Researcher: How does an antibody grip a surface where exposed backbone and greasy side chains lie among charged groups? That is the problem at this site on an acyl-CoA thioesterase from Pseudomonadota.

The target sequence is: MNIETVHHKFELDITIQPGDIDQLGHVNNIVYLRWVQEAAIAHWSVLATEREKQRYLWVVAKHEIEYKRPAFTKDEVIAVTWVGKAVHRTFERHTELLRKSDGKVLAKALTLWCPIDAKTMQPTDVDEAIHARFSTQ

The starting antibody Fv is: VH: QVQLVQSGAEVKKPGASVKVSCKASGYNLKYSPIQWVRQAPGQGLEWMGEISTDDGKTEYTENFKDRVTMTRDTSTSTVYMELSSLRSEDTAVYYCARFGLWGSVSKDSFVWGQGTLVTVSS VL: DIQMTQSPSSLSASVGDRVTITCGASENINFFLNWYQQKPGKAPKLLIYGASNLRDGVPSRFSGSGSGTDFTLTISSLQPEDFATYYCQNFLIYPLTFGQGTKVEIK

Predicted structure:
Amino acid sequence: MNIETVHHKFELDITIQPGDIDQLGHVNNIVYLRWVQEAAIAHWSVLATEREKQRYLWVVAKHEIEYKRPAFTKDEVIAVTWVGKAVHRTFERHTELLRKSDGKVLAKALTLWCPIDAKTMQPTDVDEAIHARFSTQ
Amino acid sequence: QVQLVQSGAEVKKPGASVKVSCKASGYNLKYSPIQWVRQAPGQGLEWMGEISTDDGKTEYTENFKDRVTMTRDTSTSTVYMELSSLRSEDTAVYYCARFGLWGSVSKDSFVWGQGTLVTVSS
Amino acid sequence: DIQMTQSPSSLSASVGDRVTITCGASENINFFLNWYQQKPGKAPKLLIYGASNLRDGVPSRFSGSGSGTDFTLTISSLQPEDFATYYCQNFLIYPLTFGQGTKVEIK
């Protein structure tokens, strides 16, 4: 029996804070990475069961980020994030940060997430339900 | 800010085909699939299928897989649903919709088109 | 295909009543269930996503609960504008089927 599950990309509205703006009047590049992490955390927080949240912790092994365009105080930003490959204990998370007014990409990121068993604090495999629910490949 | 605008009502004879368009506006369309849902008069909602707008992959309900084709034109931000071999029971309002990911927190994640009435009669 | 079964099919209630609508799934969908409100001649509107999360702008008298296969939509104090048909939808397993709907009529 083949059961196919929904693999839609997750979207998060991002609010630019006053402290996110540098002296040059645009969003500091480090802030983009914070937003990438916030989108991933929100995706997990909304879609994981309480049991899964208690069982698994997630650590970042690597971020790759390309800064495409500046963002400014009046911009509205949305993060779009999804998991591509999930092989063994490596989850390849893609994130794009977009300006809502014109649809332009502000940044693209690839983040490698690794699941940790919360009891043993060791790398672990996740349940097949998590693979099916999050992975698009 | 995402809007889905559908083509106008159609009257068709049994055995014909109908192609309904759904034009999207908004910055994030390319990341979310477009769904098609129909509703016959006095009846409930029936999910027909979806098309991923970034790669064109489709999922169809078994009832429709032999008669429905969903396509996209990324240059015009438009998706199409074509239903062939029409029968009188295909008379319905056909909606396109953008259903965001489960529990999405974006206000633009759940948007419906206005609906397109297709009437199939002899 | 996964079956989504709502109960009741219709009900009549007075303003101020507590209304409860149930939705059963033929397969475990965890908490991946949406609730919609539809008024005559209009497209449906999302009320609740992920079984219990209220969409922004939806009155707090609406609430959702449940997980697995059994889900409930509750309207704590029915208002005249709540006259509508309500649908649940499986949002985990293709096909993304809807329940048959529950028509709420206000006396």
């Amino acid at each position: 029996m083949n059961i196919e599950t929904v693999h839609h990309k997750f979207e998060l509205d991002i609010t630019i804070q006053p402290g996110d703006i540098d002296q040059l009047g645009h969003v500091n590049n480090i802030v983009y990475l914070r937003w990438v992490q916030e989108a991933a955390i929100a995706h997990w927080s909304v879609l994981a069961t309480e049991r899964e949240k208690q069982r698994y912790l997630w650590v970042v092994a690597k971020h790759e980020i390309e800064y495409k365009r500046p963002a400014f105080t009046k911009d509205e930003v949305i993060a779009v994030t999804w998991v591509g490959k999930a092989v063994h204990r490596t989850f390849e998370r893609h994130t794009e940060l977009l300006r809502k007014s014109d649809g332009k990409v502000l940044a693209k990121a690839l983040t490698l997430w690794c699941p940790i068993d919360a009891k043993t604090m060791q790398p672990t495999d996740v349940d097949e339900a998590i693979h099916a629910r999050f992975s698009t490949q | 800010q995402v809007q889905l605008v559908q083509s106008g009502a159609e009257v068709k004879k049994p055995g014909a085909s109908v192609k309904v368009s759904c034009k999207a506006s908004g910055y994030n369309l390319k990341y979310s699939p477009i769904q098609w849902v129909r509703q016959a008069p006095g009846q409930g909602l029936e999910w027909m299928g979806e098309i991923s707008t970034d790669d064109g992959k489709t999922e169809y309900t078994e009832n429709f897989k032999d008669r429905v084709t969903m396509t996209r034109d990324t240059s015009t931000s438009t998706v199409y649903m074509e239903l062939s071999s029409l029968r009188s029971e295909d008379t319905a309002v056909y909606y396109c919709a953008r259903f965001g990911l489960w529990g999405s927190v974006s206000k633009d994640s759940f948007v419906w088109g206005q609906g397109t009435l297709v009437t199939v009669s002899s | 295909d996964i079956q989504m079964t709502q109960s009741p099919s219709s009900l009549s209630a007075s303003v101020g009543d507590r209304v409860t609508i149930t939705c059963g799934a033929s397969e475990n969908i965890n908490f991946f269930l949406n609730w919609y409100q539809q008024k005559p001649g209009k497209a449906p509107k999302l009320l609740i996503y992920g079984a219990s999360n209220l969409r922004d702008g939806v009155p707090s008298r609406f609430s959702g609960s449940g997980s697995g296969t059994d889900f409930t939509l509750t309207i704590s104090s029915l208002q005249p504008e709540d006259f509508a048909t309500y649908y649940c939808q499986n949002f985990l397993i293709y096909p993304l089927t809807f329940g048959q709907g529950t028509k709420v009529e206000i006396k």

Modeller: Every structure and binding effect here is inferred by computation, not observed. Numbering runs sequentially along each chain. Binder residues carry VH or VL, and all others belong to the target.

Researcher: What does VL N30Q do?

Modeller: It ranks worse than the starting design, which remains our baseline, the best design so far. The asparagine in CDR-L1 only grazes target R133. The glutamine variant cannot be placed reliably, so contacts do not explain the result.

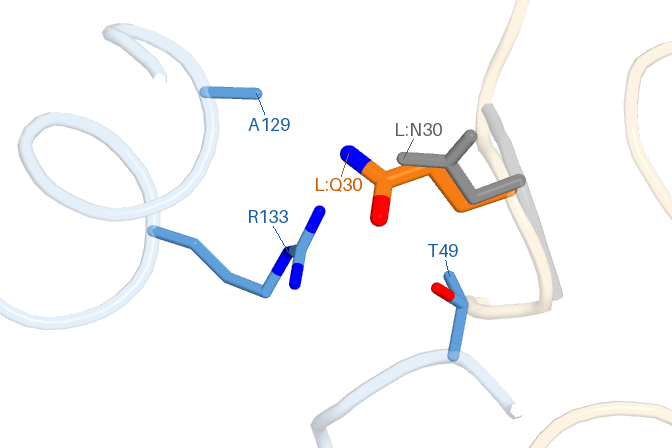
VL N30Q is overlaid on the baseline pose near target T49, A129 and R133, with the old side chain gray, the new one orange and target residues blue. In every panel, a dashed line is a polar contact in that particular model; only those that persist from model to model count as bonds in the text.

Researcher: And VH G103H with VL L96Y?

Modeller: That pair is predicted to diminish binding. The CDR-H3 glycine has no stable contact, while the CDR-L3 leucine rests against target V6. Both edits add bulk, so crowding is plausible, but no dependable pose confirms it.

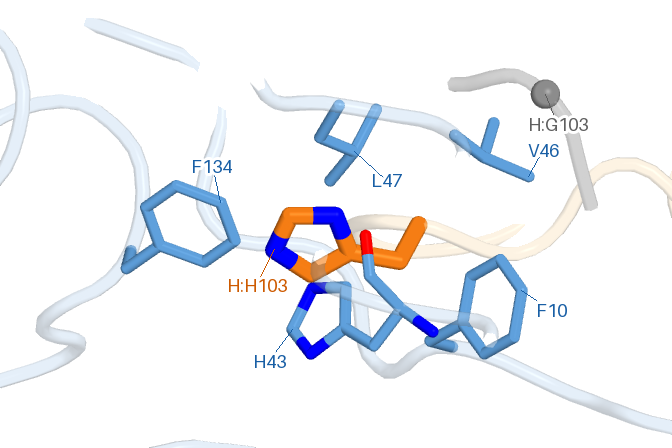
VH G103H is overlaid on the baseline pose near target F10, H43, V46 and L47.

Researcher: What about VL L92F and VL Y94P, both in CDR-L3?

Modeller: The variant ranks worse. The original leucine touches target T5 and hydrogen-bonds to V6, backbone to backbone. The tyrosine bonds likewise to E4 and lies along E4, T5 and V6. Proline lacks an amide hydrogen and may disrupt this pairing, though the new pose is uncertain and neither edit is isolated.

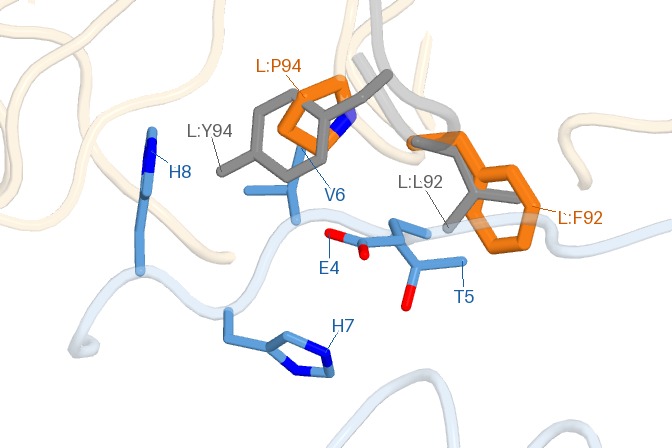
VL L92F and VL Y94P are overlaid on the baseline pose along target E4 through H8.

Researcher: How does VH L101N fare?

Modeller: It gives a predicted loss. This CDR-H3 leucine nestles among target H8, K9, F10 and L47. Polar asparagine probably replaces that packing poorly, although its own placement is unresolved.

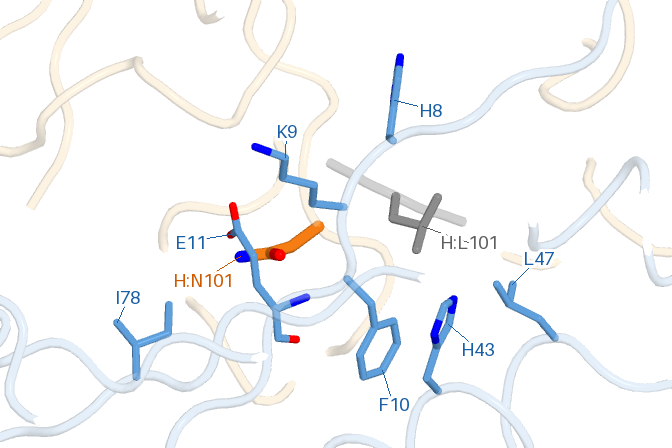
VH L101N is overlaid on the baseline pose near target H8, K9, F10 and L47.

Researcher: What comes of VH V105R with VL N30D?

Modeller: They are predicted to boost binding, and both enter the baseline. In CDR-H3, arginine keeps valine's backbone bond to target E11 and its packing against L12, adding a backbone bond to D13 and a hydrogen bond to S45. VH L101 also gains a backbone bond to K9. The aspartate has no stable contact, VL F31 leaves L47 and A48, and VH D108 nears the like-charged D13. The added bonds may outweigh those costs, but neither edit can take sole credit.

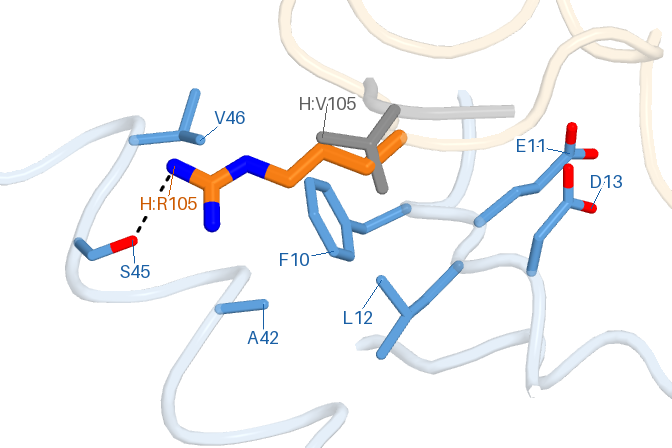
VH V105R is shown with target E11, L12, D13 and S45.

Researcher: And VH N28H, in CDR-H1?

Modeller: Predicted binding is essentially unchanged, so the baseline stays. Histidine settles against target G103, which asparagine only brushes. Meanwhile VH L101 loses its backbone bond to K9 and VH S109 its hydrogen bond to E11, perhaps cancelling any benefit.

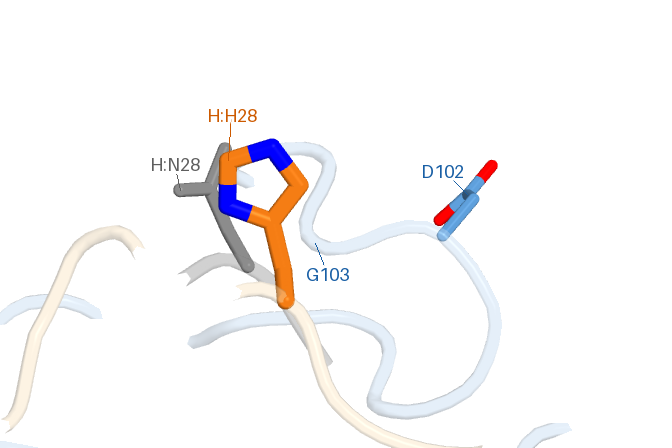
VH N28H is shown with target D102 and G103.

Researcher: What about VH G100P with VH R105T?

Modeller: This CDR-H3 pair ranks worse. Proline meets target E11, where glycine only skims H8. Threonine keeps the backbone bond to E11 but gives up arginine's contacts with L12, D13 and S45. VH P33, VH E50 and VH F99 also lose H8. Fresh packing elsewhere apparently fails to repay the lost hydrogen bonds.

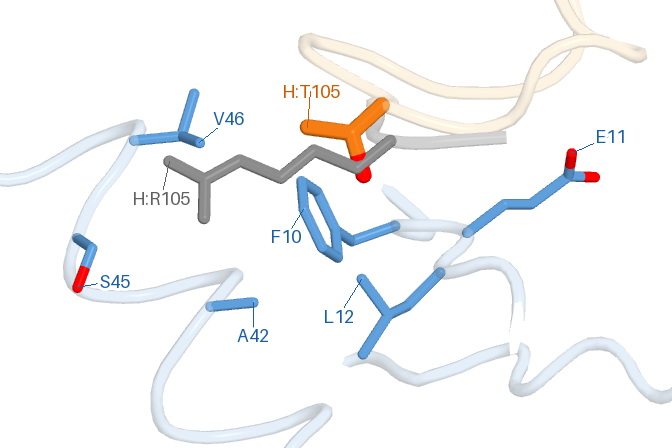
VH R105T is shown with target E11, L12 and S45.

Researcher: And VH E50Y with VH L101M?

Modeller: The result is a large predicted loss. The CDR-H2 glutamate hydrogen-bonds to target H8, and the leucine contacts H8, K9, F10 and L47. A bulky ring and a more flexible chain may together unsettle the area around H8, but there is no trustworthy pose to check.

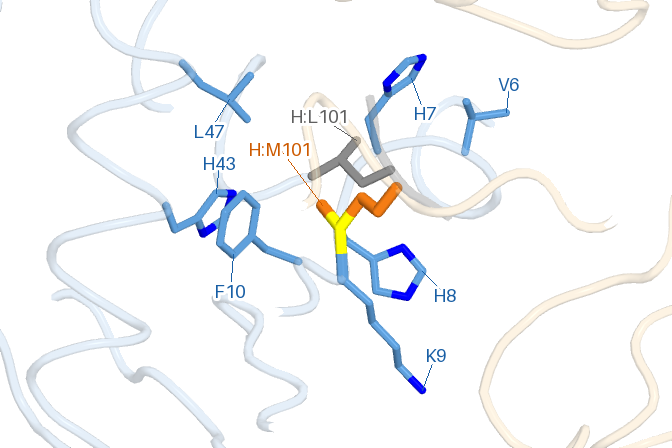
VH L101M is overlaid on the baseline pose near target H8, K9, F10 and L47.

Researcher: How do VH W102L and VH K107S fare?

Modeller: They rank better, and both are carried forward. Tryptophan leans on target V46 and L47 in a helix, whereas leucine lies against H8 and F10 and pairs its backbone with K9 and E11. Serine loses lysine's backbone bond to D13 and finds no lasting partner. Target H8 trades VH P33 and VH E50 for VL F32 and VL F91, and VH S32 releases E11. CDR-H3 seems to resettle along the target strand, though the edits' shares are unknown.

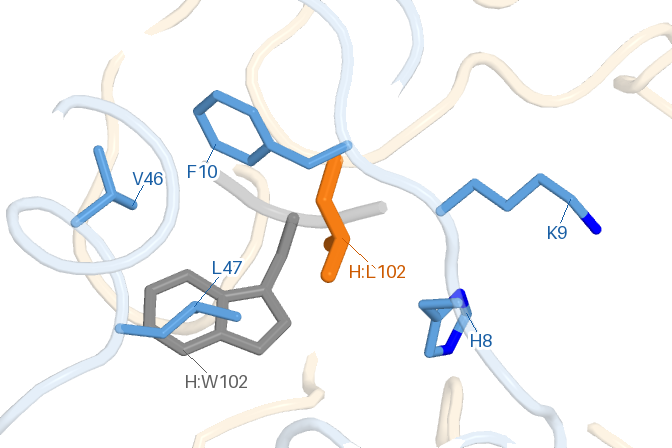
VH W102L is shown with target H8, K9, F10, V46 and L47.

Researcher: What does VL D30Y do?

Modeller: It is predicted to diminish binding. In this baseline the aspartate sits against target R133 and forms a salt bridge with it. Tyrosine touches A129 instead, and VL F32 and VL F91 lose their H8 contacts. Losing the charge pair is a likely cause, despite some new packing elsewhere.

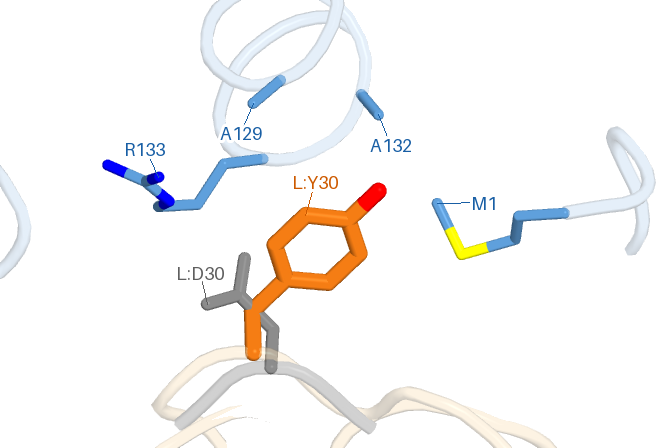
VL D30Y is shown with target A129, A132 and R133.

Researcher: And VH L29I with VH S106T?

Modeller: That variant ranks worse. Isoleucine in CDR-H1 drops leucine's faint contacts with target E11 and L98, while threonine in CDR-H3 turns a glancing contact with D13 into packing and a hydrogen bond. Target H8 returns from VL F32 and VL F91 to VH P33 and VH E50, which may matter more than the added bond.

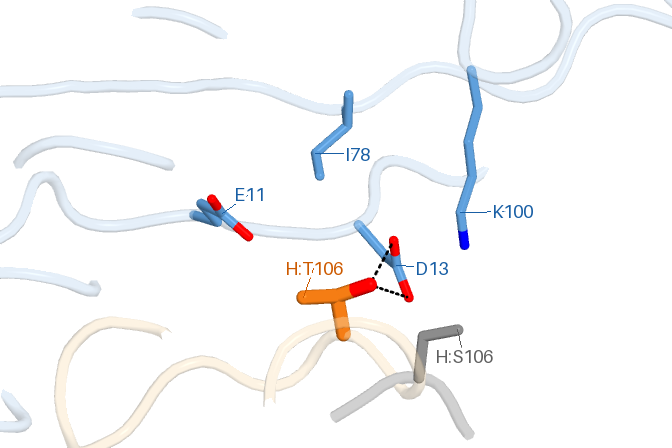
VH S106T is shown with target E11, D13, I78 and K100.

Researcher: What about VH Y31W with VL L96E?

Modeller: Binding is predicted to diminish sharply. The CDR-H1 tyrosine fits against target K9, V80, W82 and E96 and hydrogen-bonds to E96, while the leucine covers V6. Tryptophan is larger and lacks the hydroxyl, and glutamate would put charge beside a greasy side chain. Either could be responsible, and the variant has no reliable pose.

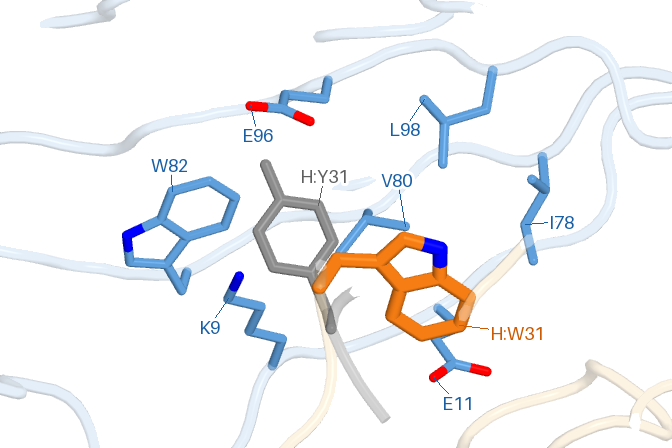
VH Y31W is overlaid on the baseline pose near target K9, V80, W82 and E96.

Researcher: And VH G103A with VL D30N?

Modeller: They rank far worse. The glycine only grazes target F10 and E11, but may allow a backbone shape that alanine resists. Neutral asparagine cannot keep aspartate's salt bridge to R133. Both explanations are tentative, since the new complex is poorly defined.

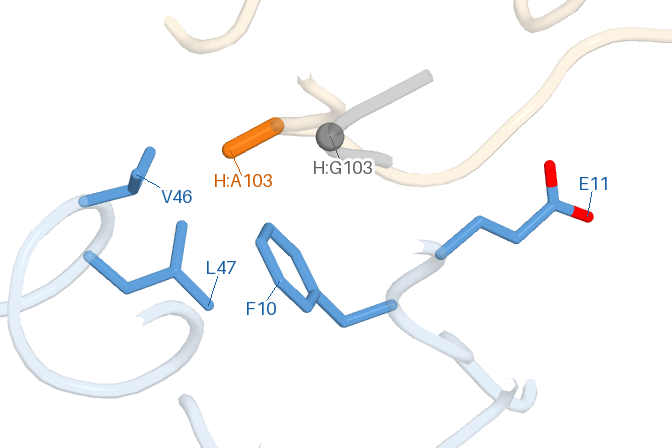
VH G103A is overlaid on the baseline pose near target F10, E11, V46 and L47.

Researcher: How does VL F31I fare?

Modeller: It brings a predicted gain and joins the baseline. The CDR-L1 phenylalanine rests on target T49, while isoleucine rests on R133. The smaller, branched side chain may fit the arginine's hydrocarbon stretch, beside the salt bridge from VL D30.

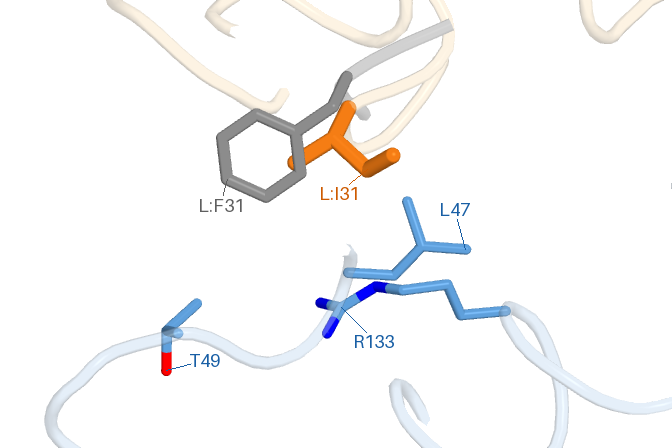
VL F31I is shown with target L47, T49 and R133.

Researcher: What does VH G103Y do?

Modeller: It ranks worse. Tyrosine turns glycine's faint contacts into packing against target F10 and a backbone bond with E11, so contacts alone do not explain this. The loop may need glycine's conformational freedom, which would also fit the histidine and alanine variants.

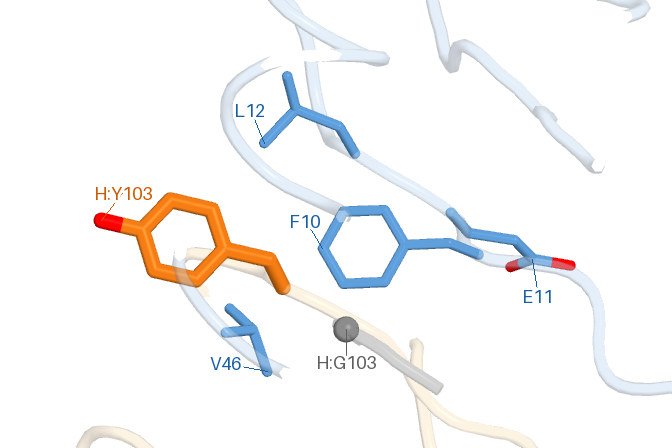
VH G103Y is shown with target F10, E11, L12 and V46.

Researcher: And VL D30Y, now beside VL I31?

Modeller: Again it is a predicted loss. Tyrosine now lies against target R133 but cannot form aspartate's salt bridge. VL F32 also leaves R133, and VH D108 loses a salt bridge with K100. Extra packing by VH L102 and VL I31 seems insufficient to compensate.

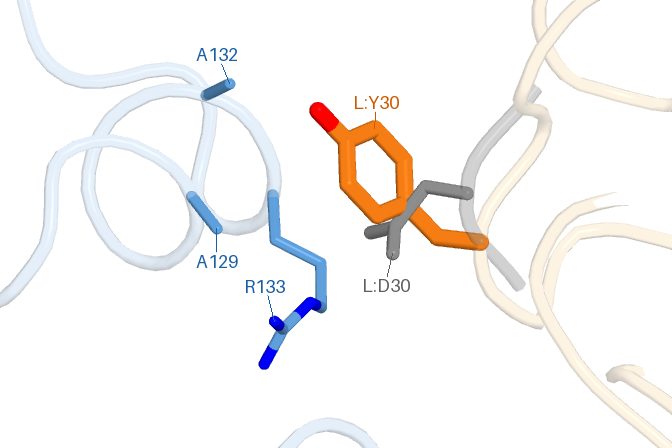
VL D30Y is shown with target A129, A132 and R133.

Researcher: Which design is best overall?

Modeller: The one carrying VH W102L, VH V105R, VH K107S, VL N30D and VL F31I. It ranks far better than the start, and its interface is predicted with confidence.

Its sequence is: VH: QVQLVQSGAEVKKPGASVKVSCKASGYNLKYSPIQWVRQAPGQGLEWMGEISTDDGKTEYTENFKDRVTMTRDTSTSTVYMELSSLRSEDTAVYYCARFGLLGSRSSDSFVWGQGTLVTVSS VL: DIQMTQSPSSLSASVGDRVTITCGASENIDIFLNWYQQKPGKAPKLLIYGASNLRDGVPSRFSGSGSGTDFTLTISSLQPEDFATYYCQNFLIYPLTFGQGTKVEIK

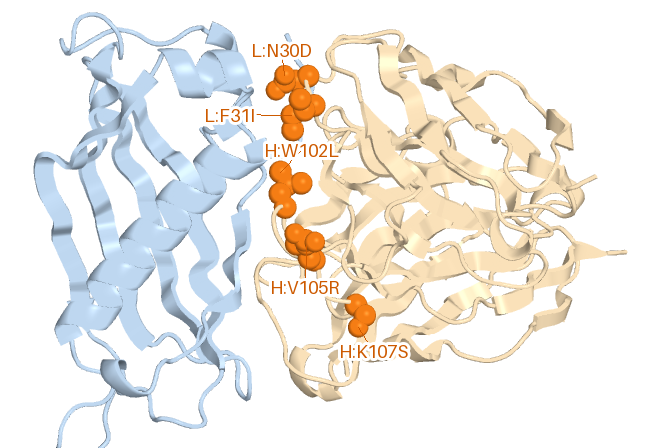
The whole final complex is shown with the target pale blue, the binder pale orange and side chains that differ from the start as orange spheres.

Researcher: So what does this target want from a binder?

Modeller: The predictions favor backbone pairing supported by hydrophobic packing. VL Y94 and VL L92 pair with target E4 and V6, with VL L96 covering V6. VH L102 pairs with K9 and E11, beside a leucine at VH 101 that reaches V80. The aromatic rings of VL F32 and VL F91 meet H8, and tyrosine at VH 31 offers a ring to V80 and W82 and a hydrogen bond to E96.

They also favor complementary charges: VH K30 with E96, VH D108 with K100 and, best supported, VL D30 with R133, backed by a compact hydrophobic residue at VL 31. They argue against removing that acid, making VH L101 polar or replacing VH G103. Less directly, paired edits caution against proline at VL 94, charge or bulk at VL 96 and tryptophan at VH 31.